Researcher: The target is the growth inhibitor PemK from Alphaproteobacteria. Its site combines a largely hydrophobic helix face with neighbouring strands and loops, bordered by arginines.

Target sequence: MASLKPETGLVVRYRYRYLWRRQHDAGEETGRKARPACVVIPVGSGEEVVLLPLTTQQPGADRGAVQVPETERRRLKLRGDSPTWIIVDEANVDRLPQSYHLEPLSYSPPVFAYGTLSPAVIKVVLAALARIVRERRLKTVRRAR

Starting 79-residue minibinder: SLPDRVKEVVKDLNSPILLVEVFPIPMKGDPKGNLLVFILIDYVNKEGKEKTAIYILIIDKDGNVLPSSEEKRIYEIDK

Backbone model:
Amino acid sequence: MASLKPETGLVVRYRYRYLWRRQHDAGEETGRKARPACVVIPVGSGEEVVLLPLTTQQPGADRGAVQVPETERRRLKLRGDSPTWIIVDEANVDRLPQSYHLEPLSYSPPVFAYGTLSPAVIKVVLAALARIVRERRLKTVRRAR
Amino acid sequence: SLPDRVKEVVKDLNSPILLVEVFPIPMKGDPKGNLLVFILIDYVNKEGKEKTAIYILIIDKDGNVLPSSEEKRIYEIDK
């Protein structure tokens, strides 16, 4: 089995019916359907990652989010013809490739990633994330092992 | 307000402009487990441009930064 190596800006398909802190406390484990992609930000020695979810539902003005440029959305073959946003004011923390929450894009061969965001988009995402951290508005959920 | 193990890491960075945000990562059987730590450092680079360094670290119960290697996760962005 090919090993998924985390890199900054890697976009993976995740079983992320995003586990908000309330949903996690209610015992929800996984969504019923394959979920949209997440952006990977690696940390730590154990392949720990911060996962930022993508959504096609336009976020409210009070949310921290970055719209994925249309050329980037097409290049990565993200689903739908709708605009896509990266949420940066909450995240899940998980360990790849051992995560039970990954959804493969194909099975023969197994593929878990859409590709990697361009450096320019990564900079925009990290700048937005930094702003959320400065405002102490970042919320995290540790995914259970 | 910062845990002592985080204060030690921040001290080693020797920077006057820091913001630190800490998220506990409880481990089964060890509620003091690891910490996920974001450290933001504002600085001026060699070209005179204002930048922010983002450090994203895991600090264990003993104060070790994970990975313990020289290659910490550092991201540099425009301020």
């Amino acid at each position: 089995m090919a090993s998924l190596k985390p890199e900054t800006g890697l976009v993976v398909r995740y079983r992320y019916r995003y586990l908000w802190r309330r949903q996690h406390d209610a015992g929800e484990e996984t969504g019923r359907k394959a979920r949209p992609a997440c952006v990977v930000i690696p940390v730590g020695s154990g392949e720990e990652v911060v996962l930022l979810p993508l959504t096609t539902q336009q976020p409210g003005a009070d949310r921290g989010a970055v719209q994925v440029p249309e050329t980037e959305r097409r290049r990565l073959k993200l689903r739908g013809d709708s605009p896509t946003w990266i949420i940066v004011d909450e995240a899940n923390v998980d360990r790849l490739p051992q995560s039970y929450h990954l959804e493969p894009l194909s099975y023969s061969p197994p593929v878990f990633a859409y590709g990697t965001l361009s450096p320019a988009v990564i900079k925009v995402v990290l700048a937005a994330l930094a702003r959320i951290v400065r405002e102490r508005r970042l919320k995290t959920v540790r995914r259970a092992r | 307000s910062l845990p002592d193990r985080v204060k030690e890491v921040v001290k080693d960075l020797n920077s006057p402009i820091l913001l630190v945000e800490v998220f506990p990562i409880p481990m089964k059987g060890d509620p003091k487990g690891n910490l996920l730590v974001f450290i933001l450092i504002d600085y001026v680079n060699k070209e005179g441009k204002e930048k922010t360094a983002i450090y994203i670290l895991i600090i264990d119960k003993d104060g070790n930064v994970l990975p313990s290697s020289e290659e910490k996760r550092i991201y540099e962005i425009d301020k």

How do they meet?

Modeller: Every structure and binding effect here is a computed prediction, not an experimental finding. The binder lays its sheet against the site, with Phe38, Leu40 and Ile54 covering the target helix around Leu126, Ala130 and Val133. Binder Glu21 and Asp42 form salt bridges with target Arg136 and Arg134.

Researcher: Binder Ile54 touches target Leu126 and Ala130, and binder Arg73 touches target Pro42. Do Ile54 to Arg and Arg73 to Ile strengthen or weaken the complex?

Modeller: They are predicted to weaken it greatly, so the starting design remains the current lead. No reliable pose emerges. Burying a charge against the hydrophobic helix is a plausible cause, though neither substitution is isolated.

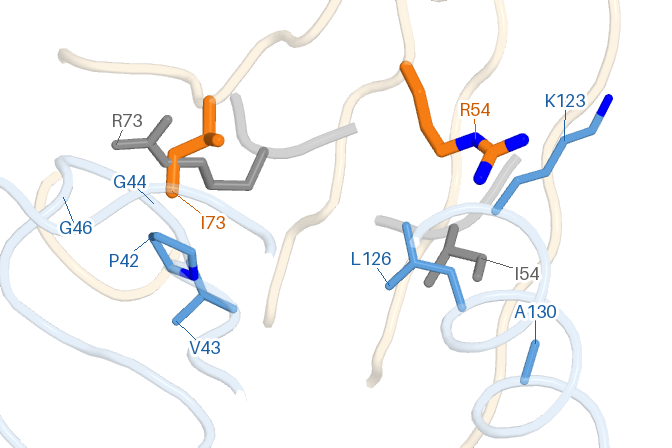
Ile54 to Arg and Arg73 to Ile near target Pro42, Leu126 and Ala130, with old side chains gray, new ones orange and target residues blue. Dashes in these pictures mark polar contacts in a single prediction; only those that persist from model to model count as bonds in the text.

Researcher: Binder Glu21 pairs with target Arg136. Does Glu21 to Trp make a better or a worse binder?

Modeller: A worse one, by prediction. The indole reaches target Val133, Arg136, Arg137 and Leu138, but the salt bridge disappears, as does binder Thr52's hydrogen bond to target Arg134. The extra packing apparently cannot repay those losses.

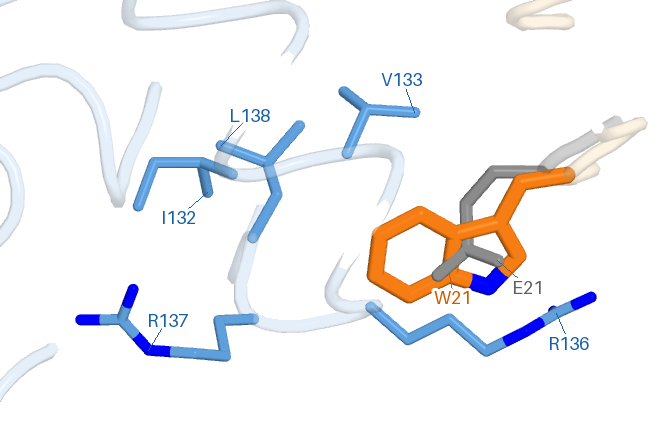
Glu21 to Trp beside target Val133, Arg136, Arg137 and Leu138.

Researcher: Binder Pro67 rests on target Gly44. Binder Tyr75 touches target Ile41 and Leu126 and hydrogen-bonds to Thr8 and the Pro42 backbone. True or false: Pro67 to Thr with Tyr75 to Met would favor binding.

Modeller: False; predicted binding is about the same, and neither is kept. Threonine still meets target Gly44, while methionine retains only Leu126. The tyrosine's hydrogen bonds seem dispensable in this pairing.

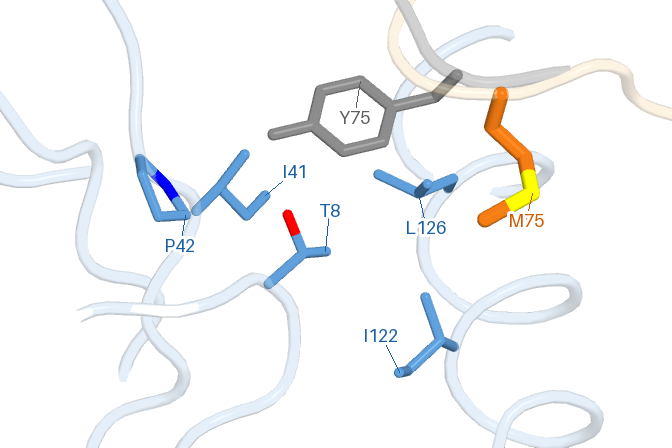
Tyr75 to Met near target Thr8, Ile41, Pro42 and Leu126.

Researcher: Binder Tyr75 shares target Leu126 with binder Ile77, which also touches target Ala127. Would you expect Tyr75 to Gly with Ile77 to Arg to help engagement?

Modeller: No, they are expected to hinder it. Glycine only grazes target Leu126, and arginine finds no lasting partner. Stripping hydrophobic cover from this end of the helix probably explains the loss.

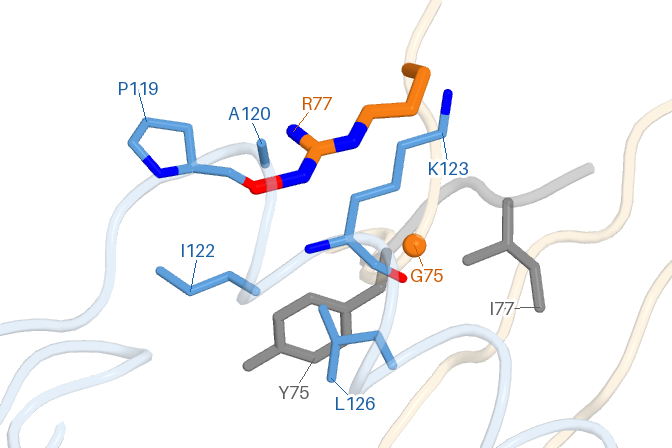
Tyr75 to Gly and Ile77 to Arg near target Lys123 and Leu126, with the old binder overlaid on the new pose.

Researcher: Binder Leu13, in the helix, and Met27, in a loop, have no stable target contacts. Should Leu13 to Ile with Met27 to Ile bind worse than the current lead?

Modeller: No, this design is predicted to bind better and becomes the current lead. Neither isoleucine holds onto the target, so any effect looks indirect. Elsewhere, binder Asp78 gains a salt bridge to target Lys123 and binder Leu36 reaches target Val50, but other contacts lapse, leaving the cause unclear.

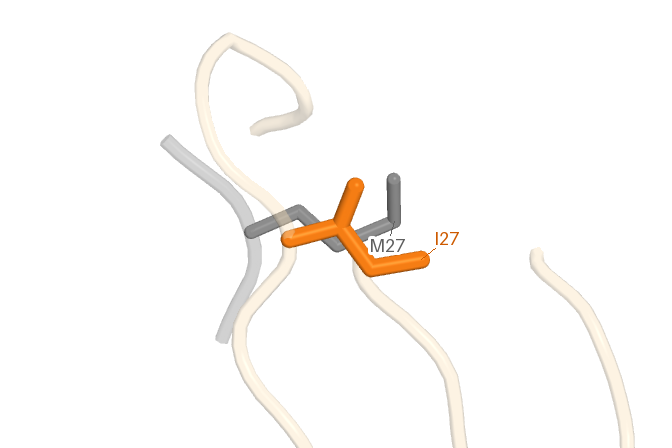
Met27 to Ile, with no target residue near enough to draw.

Researcher: Binder Phe38 lies against target Val133 and Leu138. Does Phe38 to Val leave binding intact?

Modeller: No, it severely impairs modelled binding. Valine keeps target Val133 but loses Leu138, suggesting that it is too short to span this hydrophobic patch.

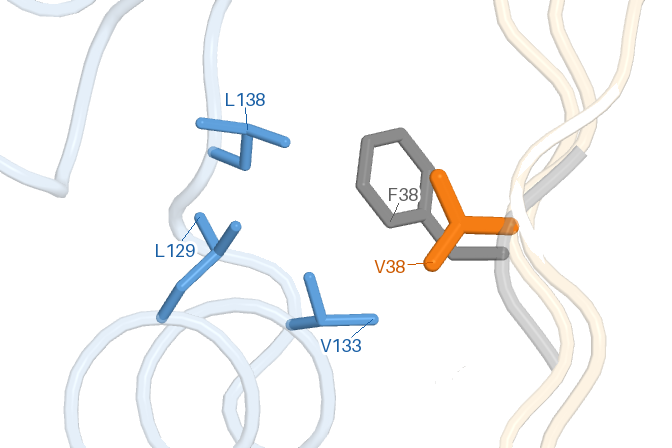
Phe38 to Val beside target Leu129, Val133 and Leu138.

Researcher: Binder Phe23 covers target Leu138 and Thr140. Does Phe23 to Leu strengthen or weaken the complex?

Modeller: It weakens it sharply in the prediction. Leucine holds only target Leu138, and binder Leu40 loses target Ala130. Hydrophobicity alone seems insufficient here; the broad, flat ring probably matters.

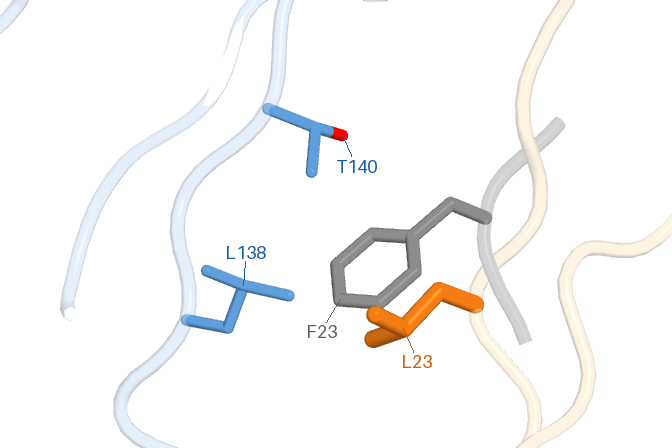
Phe23 to Leu beside target Leu138 and Thr140.

Researcher: Binder Ile54 now touches target Ala130. Does Ile54 to Asp, together with that same Phe23 to Leu, make a better or a worse binder?

Modeller: A far worse one, as computed, with no dependable pose. The leucine is already costly alone, so aspartate's share is uncertain, although a carboxylate should suit this nonpolar surface poorly.

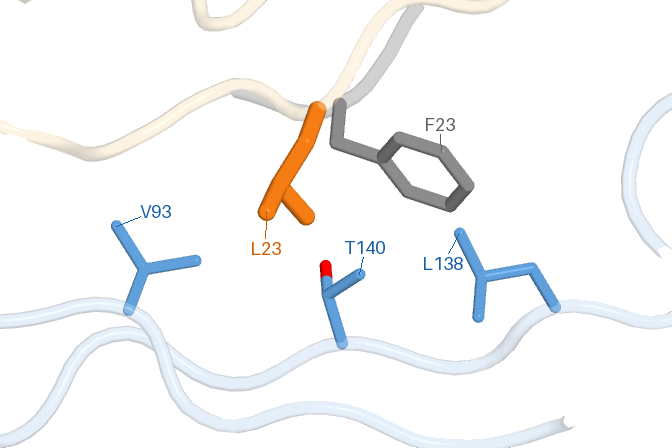
Phe23 to Leu near target Val93, Leu138 and Thr140, with the variant overlaid on the earlier pose.

Researcher: Binder Pro26 touches target Arg142, while binder Phe38 spans target Val133 and Leu138. True or false: Pro26 to Ala with Phe38 to Arg would favor binding.

Modeller: False; they are predicted to disfavor it strongly, and the binder cannot be placed with confidence. A charge replacing the central ring is the likelier cause, but losing proline's rigidity may contribute.

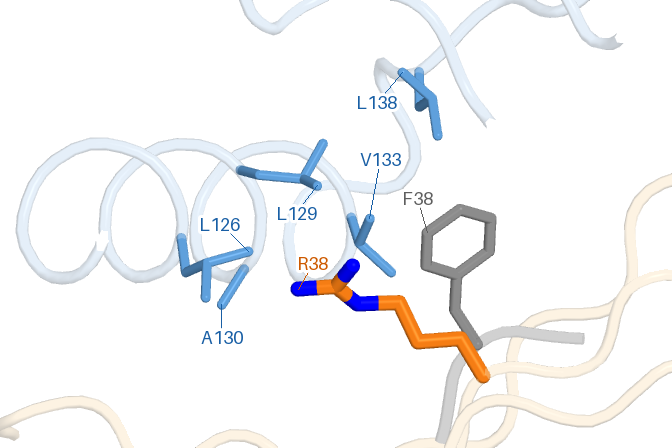
Phe38 to Arg near target Leu129, Val133 and Leu138, with the variant overlaid on the earlier pose.

Researcher: Binder Leu36, on the second strand, contacts target Val43 and Val50. Would you expect Leu36 to His to help engagement?

Modeller: Yes, the predicted gain is large, making this the current lead. Histidine meets target Val93 and the pose shifts. Binder Glu21 now pairs with target Arg134, binder Phe23 gains target Val133 and Arg134, and binder Leu19 lets go. The benefit may come from this repositioning more than from histidine itself.

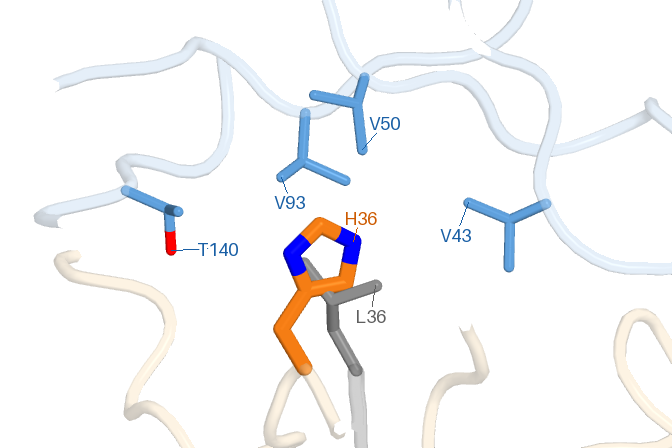
Leu36 to His among target Val43, Val50, Val93 and Thr140.

Researcher: Binder His36 touches target Val93, while binder Leu35 has no regular target partner. Does Leu35 to Lys with His36 to Leu leave binding intact?

Modeller: Yes, and predicted binding improves, so this design becomes the current lead. The restored leucine meets target Val50, binder Asp30 gains target Arg142, and binder Leu40 gains target Ala130. Only Lys35 distinguishes this binder from the lead before histidine, so it appears to help, though indirectly, since it makes no stable target contact.

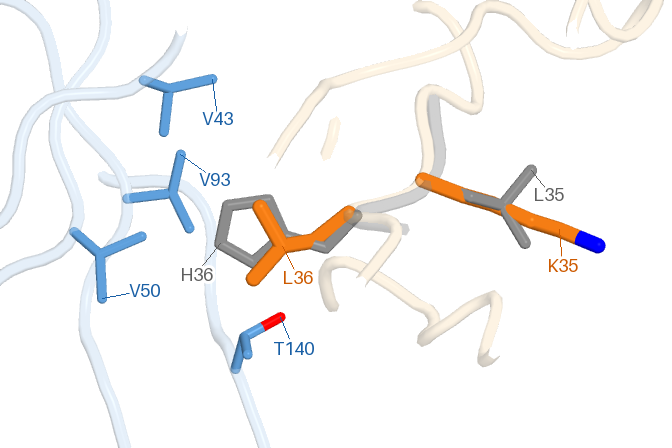
Leu35 to Lys and His36 to Leu near target Val43, Val50 and Val93.

Researcher: Binder Lys28 touches target Val141 and makes backbone-to-backbone hydrogen bonds with Thr140 and Arg142. Should Lys28 to Ile bind worse than the current lead?

Modeller: No, it is predicted to bind about equally, and lysine stays. Isoleucine preserves all those contacts, probably because this pairing depends mainly on the backbone.

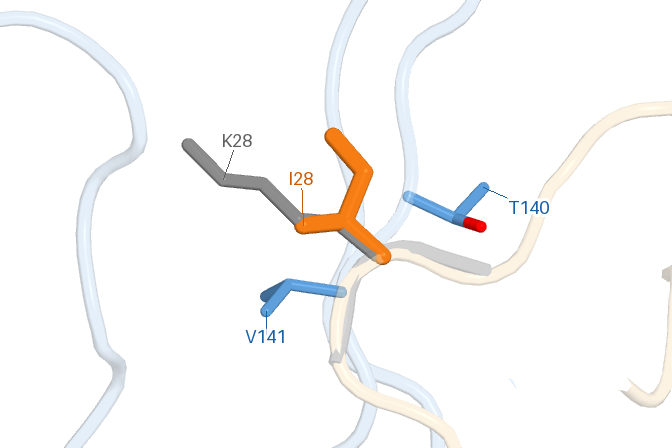
Lys28 to Ile beside target Thr140 and Val141.

Researcher: Binder Glu21 pairs with target Arg134, and binder Glu71 rests on target Gly44 and Ser45. Does Glu21 to Tyr with Glu71 to Arg leave binding intact?

Modeller: No, modelled binding suffers. Tyrosine merely brushes target Arg134, arginine leaves the target loop, and binder Ser68 and Arg73 each lose a hydrogen bond there. Either the missing salt bridge or the loosened loop could be responsible.

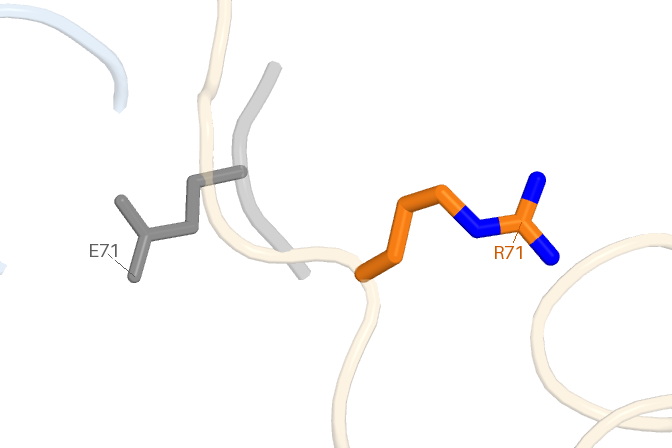
Glu71 to Arg, with the old binder overlaid on the new pose and no target residue near enough to draw.

Researcher: Binder Asp42 also pairs with target Arg134. Binder Arg73 lies along target Pro42 and Gly44, hydrogen-bonding to the latter's backbone. Do Asp42 to Asn and Arg73 to Gln strengthen or weaken the complex?

Modeller: They weaken the predicted complex. Asparagine offers target Arg134 a hydrogen bond in place of a salt bridge, and glutamine only touches target Gly44. Both amides seem to be weaker partners, but their effects cannot be separated.

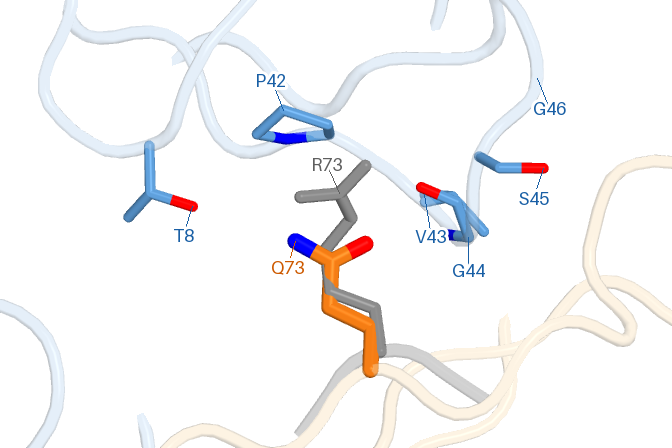
Arg73 to Gln near target Pro42, Gly44 and Ser45.

Researcher: Binder Asp30 forms a salt bridge with target Arg142, and binder Glu76 skims target Lys123. Does Asp30 to Glu with Glu76 to Trp make a better or a worse binder?

Modeller: A much worse one, by prediction. The new glutamate loses target Arg142, tryptophan hardly reaches Lys123, and binder Glu21 loses its salt bridge. Side-chain length may matter at binder position 30 even with charge preserved, though tryptophan could share the blame.

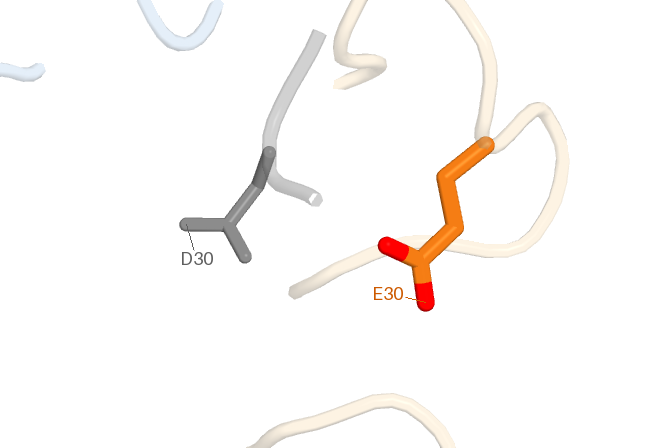
Asp30 to Glu, with the old binder overlaid on the new pose and no target residue near enough to draw.

Researcher: Binder Phe23 now covers target Val133, Arg134 and Arg136, and binder Leu36 touches target Val50. True or false: Phe23 to Glu with Leu36 to Phe would favor binding.

Modeller: False; computed binding falls steeply. The new phenylalanine reaches target Val43, Val50 and Val93, but glutamate only grazes Thr140, and binder Ile25 loses its packing. Removing the ring at binder position 23 probably dominates, consistent with the leucine substitution there.

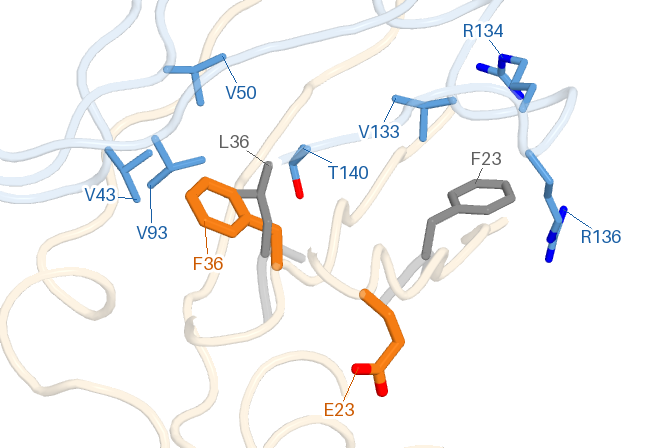
Phe23 to Glu and Leu36 to Phe near target Val50, Val93, Val133 and Thr140.

Researcher: Binder Ile25 touches target Val133 and Leu138, and binder Lys28 pairs with the target backbone at Thr140 and Arg142. Would you expect Ile25 to Phe with Lys28 to Ala to help engagement?

Modeller: No, modelled engagement seems unaffected, so neither is kept. Phenylalanine adds target Arg136 to the existing contacts, and alanine retains the backbone bonds. Both positions appear to tolerate a change in size.

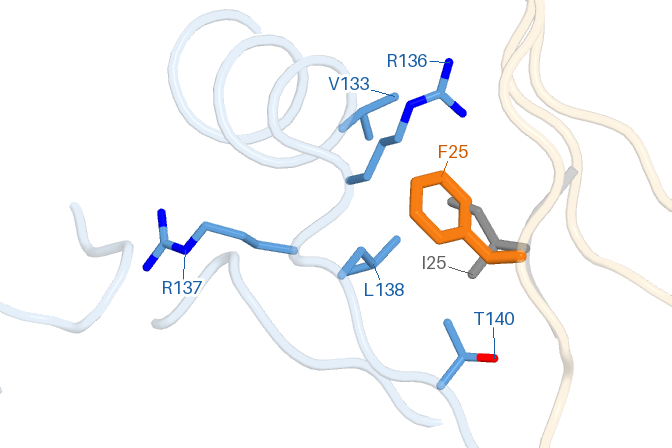
Ile25 to Phe beside target Val133, Arg136 and Leu138.

Researcher: Binder Ile27 now nestles against target Val93, Val141 and Arg142, and binder Asn34 just brushes that arginine. Should Ile27 to Ser with Asn34 to Trp bind worse than the current lead?

Modeller: Yes, far worse in the prediction. The pose changes, and neither new residue keeps a target contact. Serine may remove a hydrophobic anchor, or the bulky tryptophan may disturb the binder loop.

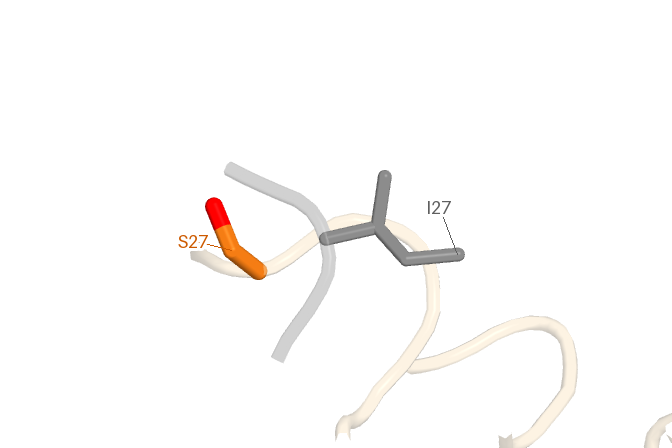
Ile27 to Ser, with the old binder overlaid on the new pose and no target residue near enough to draw.

Researcher: Binder Ile54 now touches target Leu126, and binder Ser68 makes backbone hydrogen bonds with target Ser45. Does Ile54 to Ser with Ser68 to Tyr leave binding intact?

Modeller: No, it is predicted to impair binding. Serine loses the target helix, tyrosine scarcely meets target Ser45, and binder Glu71 and Arg73 lose packing against that loop. Both regions plausibly contribute.

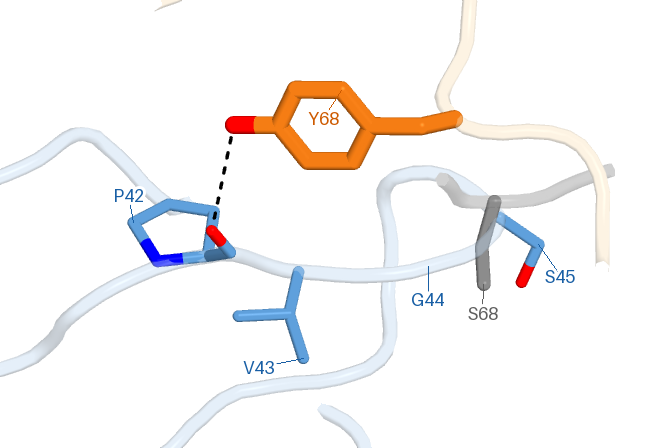
Ser68 to Tyr near target Gly44 and Ser45, with the old binder overlaid on the new pose.

Researcher: Which design is best overall?

Modeller: The one carrying Leu13 to Ile, Met27 to Ile and Leu35 to Lys, with Leu36 restored. It is predicted to bind far better than the start, and its interface is modelled with confidence.

Final sequence: SLPDRVKEVVKDINSPILLVEVFPIPIKGDPKGNKLVFILIDYVNKEGKEKTAIYILIIDKDGNVLPSSEEKRIYEIDK

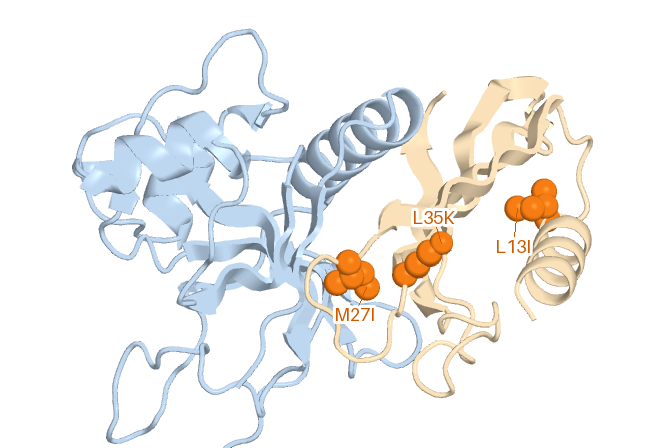
The final complex, with the target pale blue, the binder pale orange and side chains that differ from the start as orange spheres.

Researcher: What does this target want from a binder?

Modeller: The predictions favor a hydrophobic centre, with binder rings at 23 and 38 over the target patch around Val133 and Leu138. These have the clearest support, since shrinking either alone is very costly. Paired substitutions also point to nonpolar side chains at binder 54, against target Leu126, and binder 27, against target Val93 and Val141.

Around the rim, they favor binder acids at 21 and 42 facing target Arg134, aspartate at 30 facing target Arg142, and backbone hydrogen bonds to target Ser45, Thr140 and Arg142, though this evidence is mostly from pairs too. Binder Lys35 seems to help indirectly, while binder positions 25, 28, 36 and 75 allow some variation. The predictions argue against shrinking the central rings, putting charges on the hydrophobic face, or trading rim salt bridges for bulk.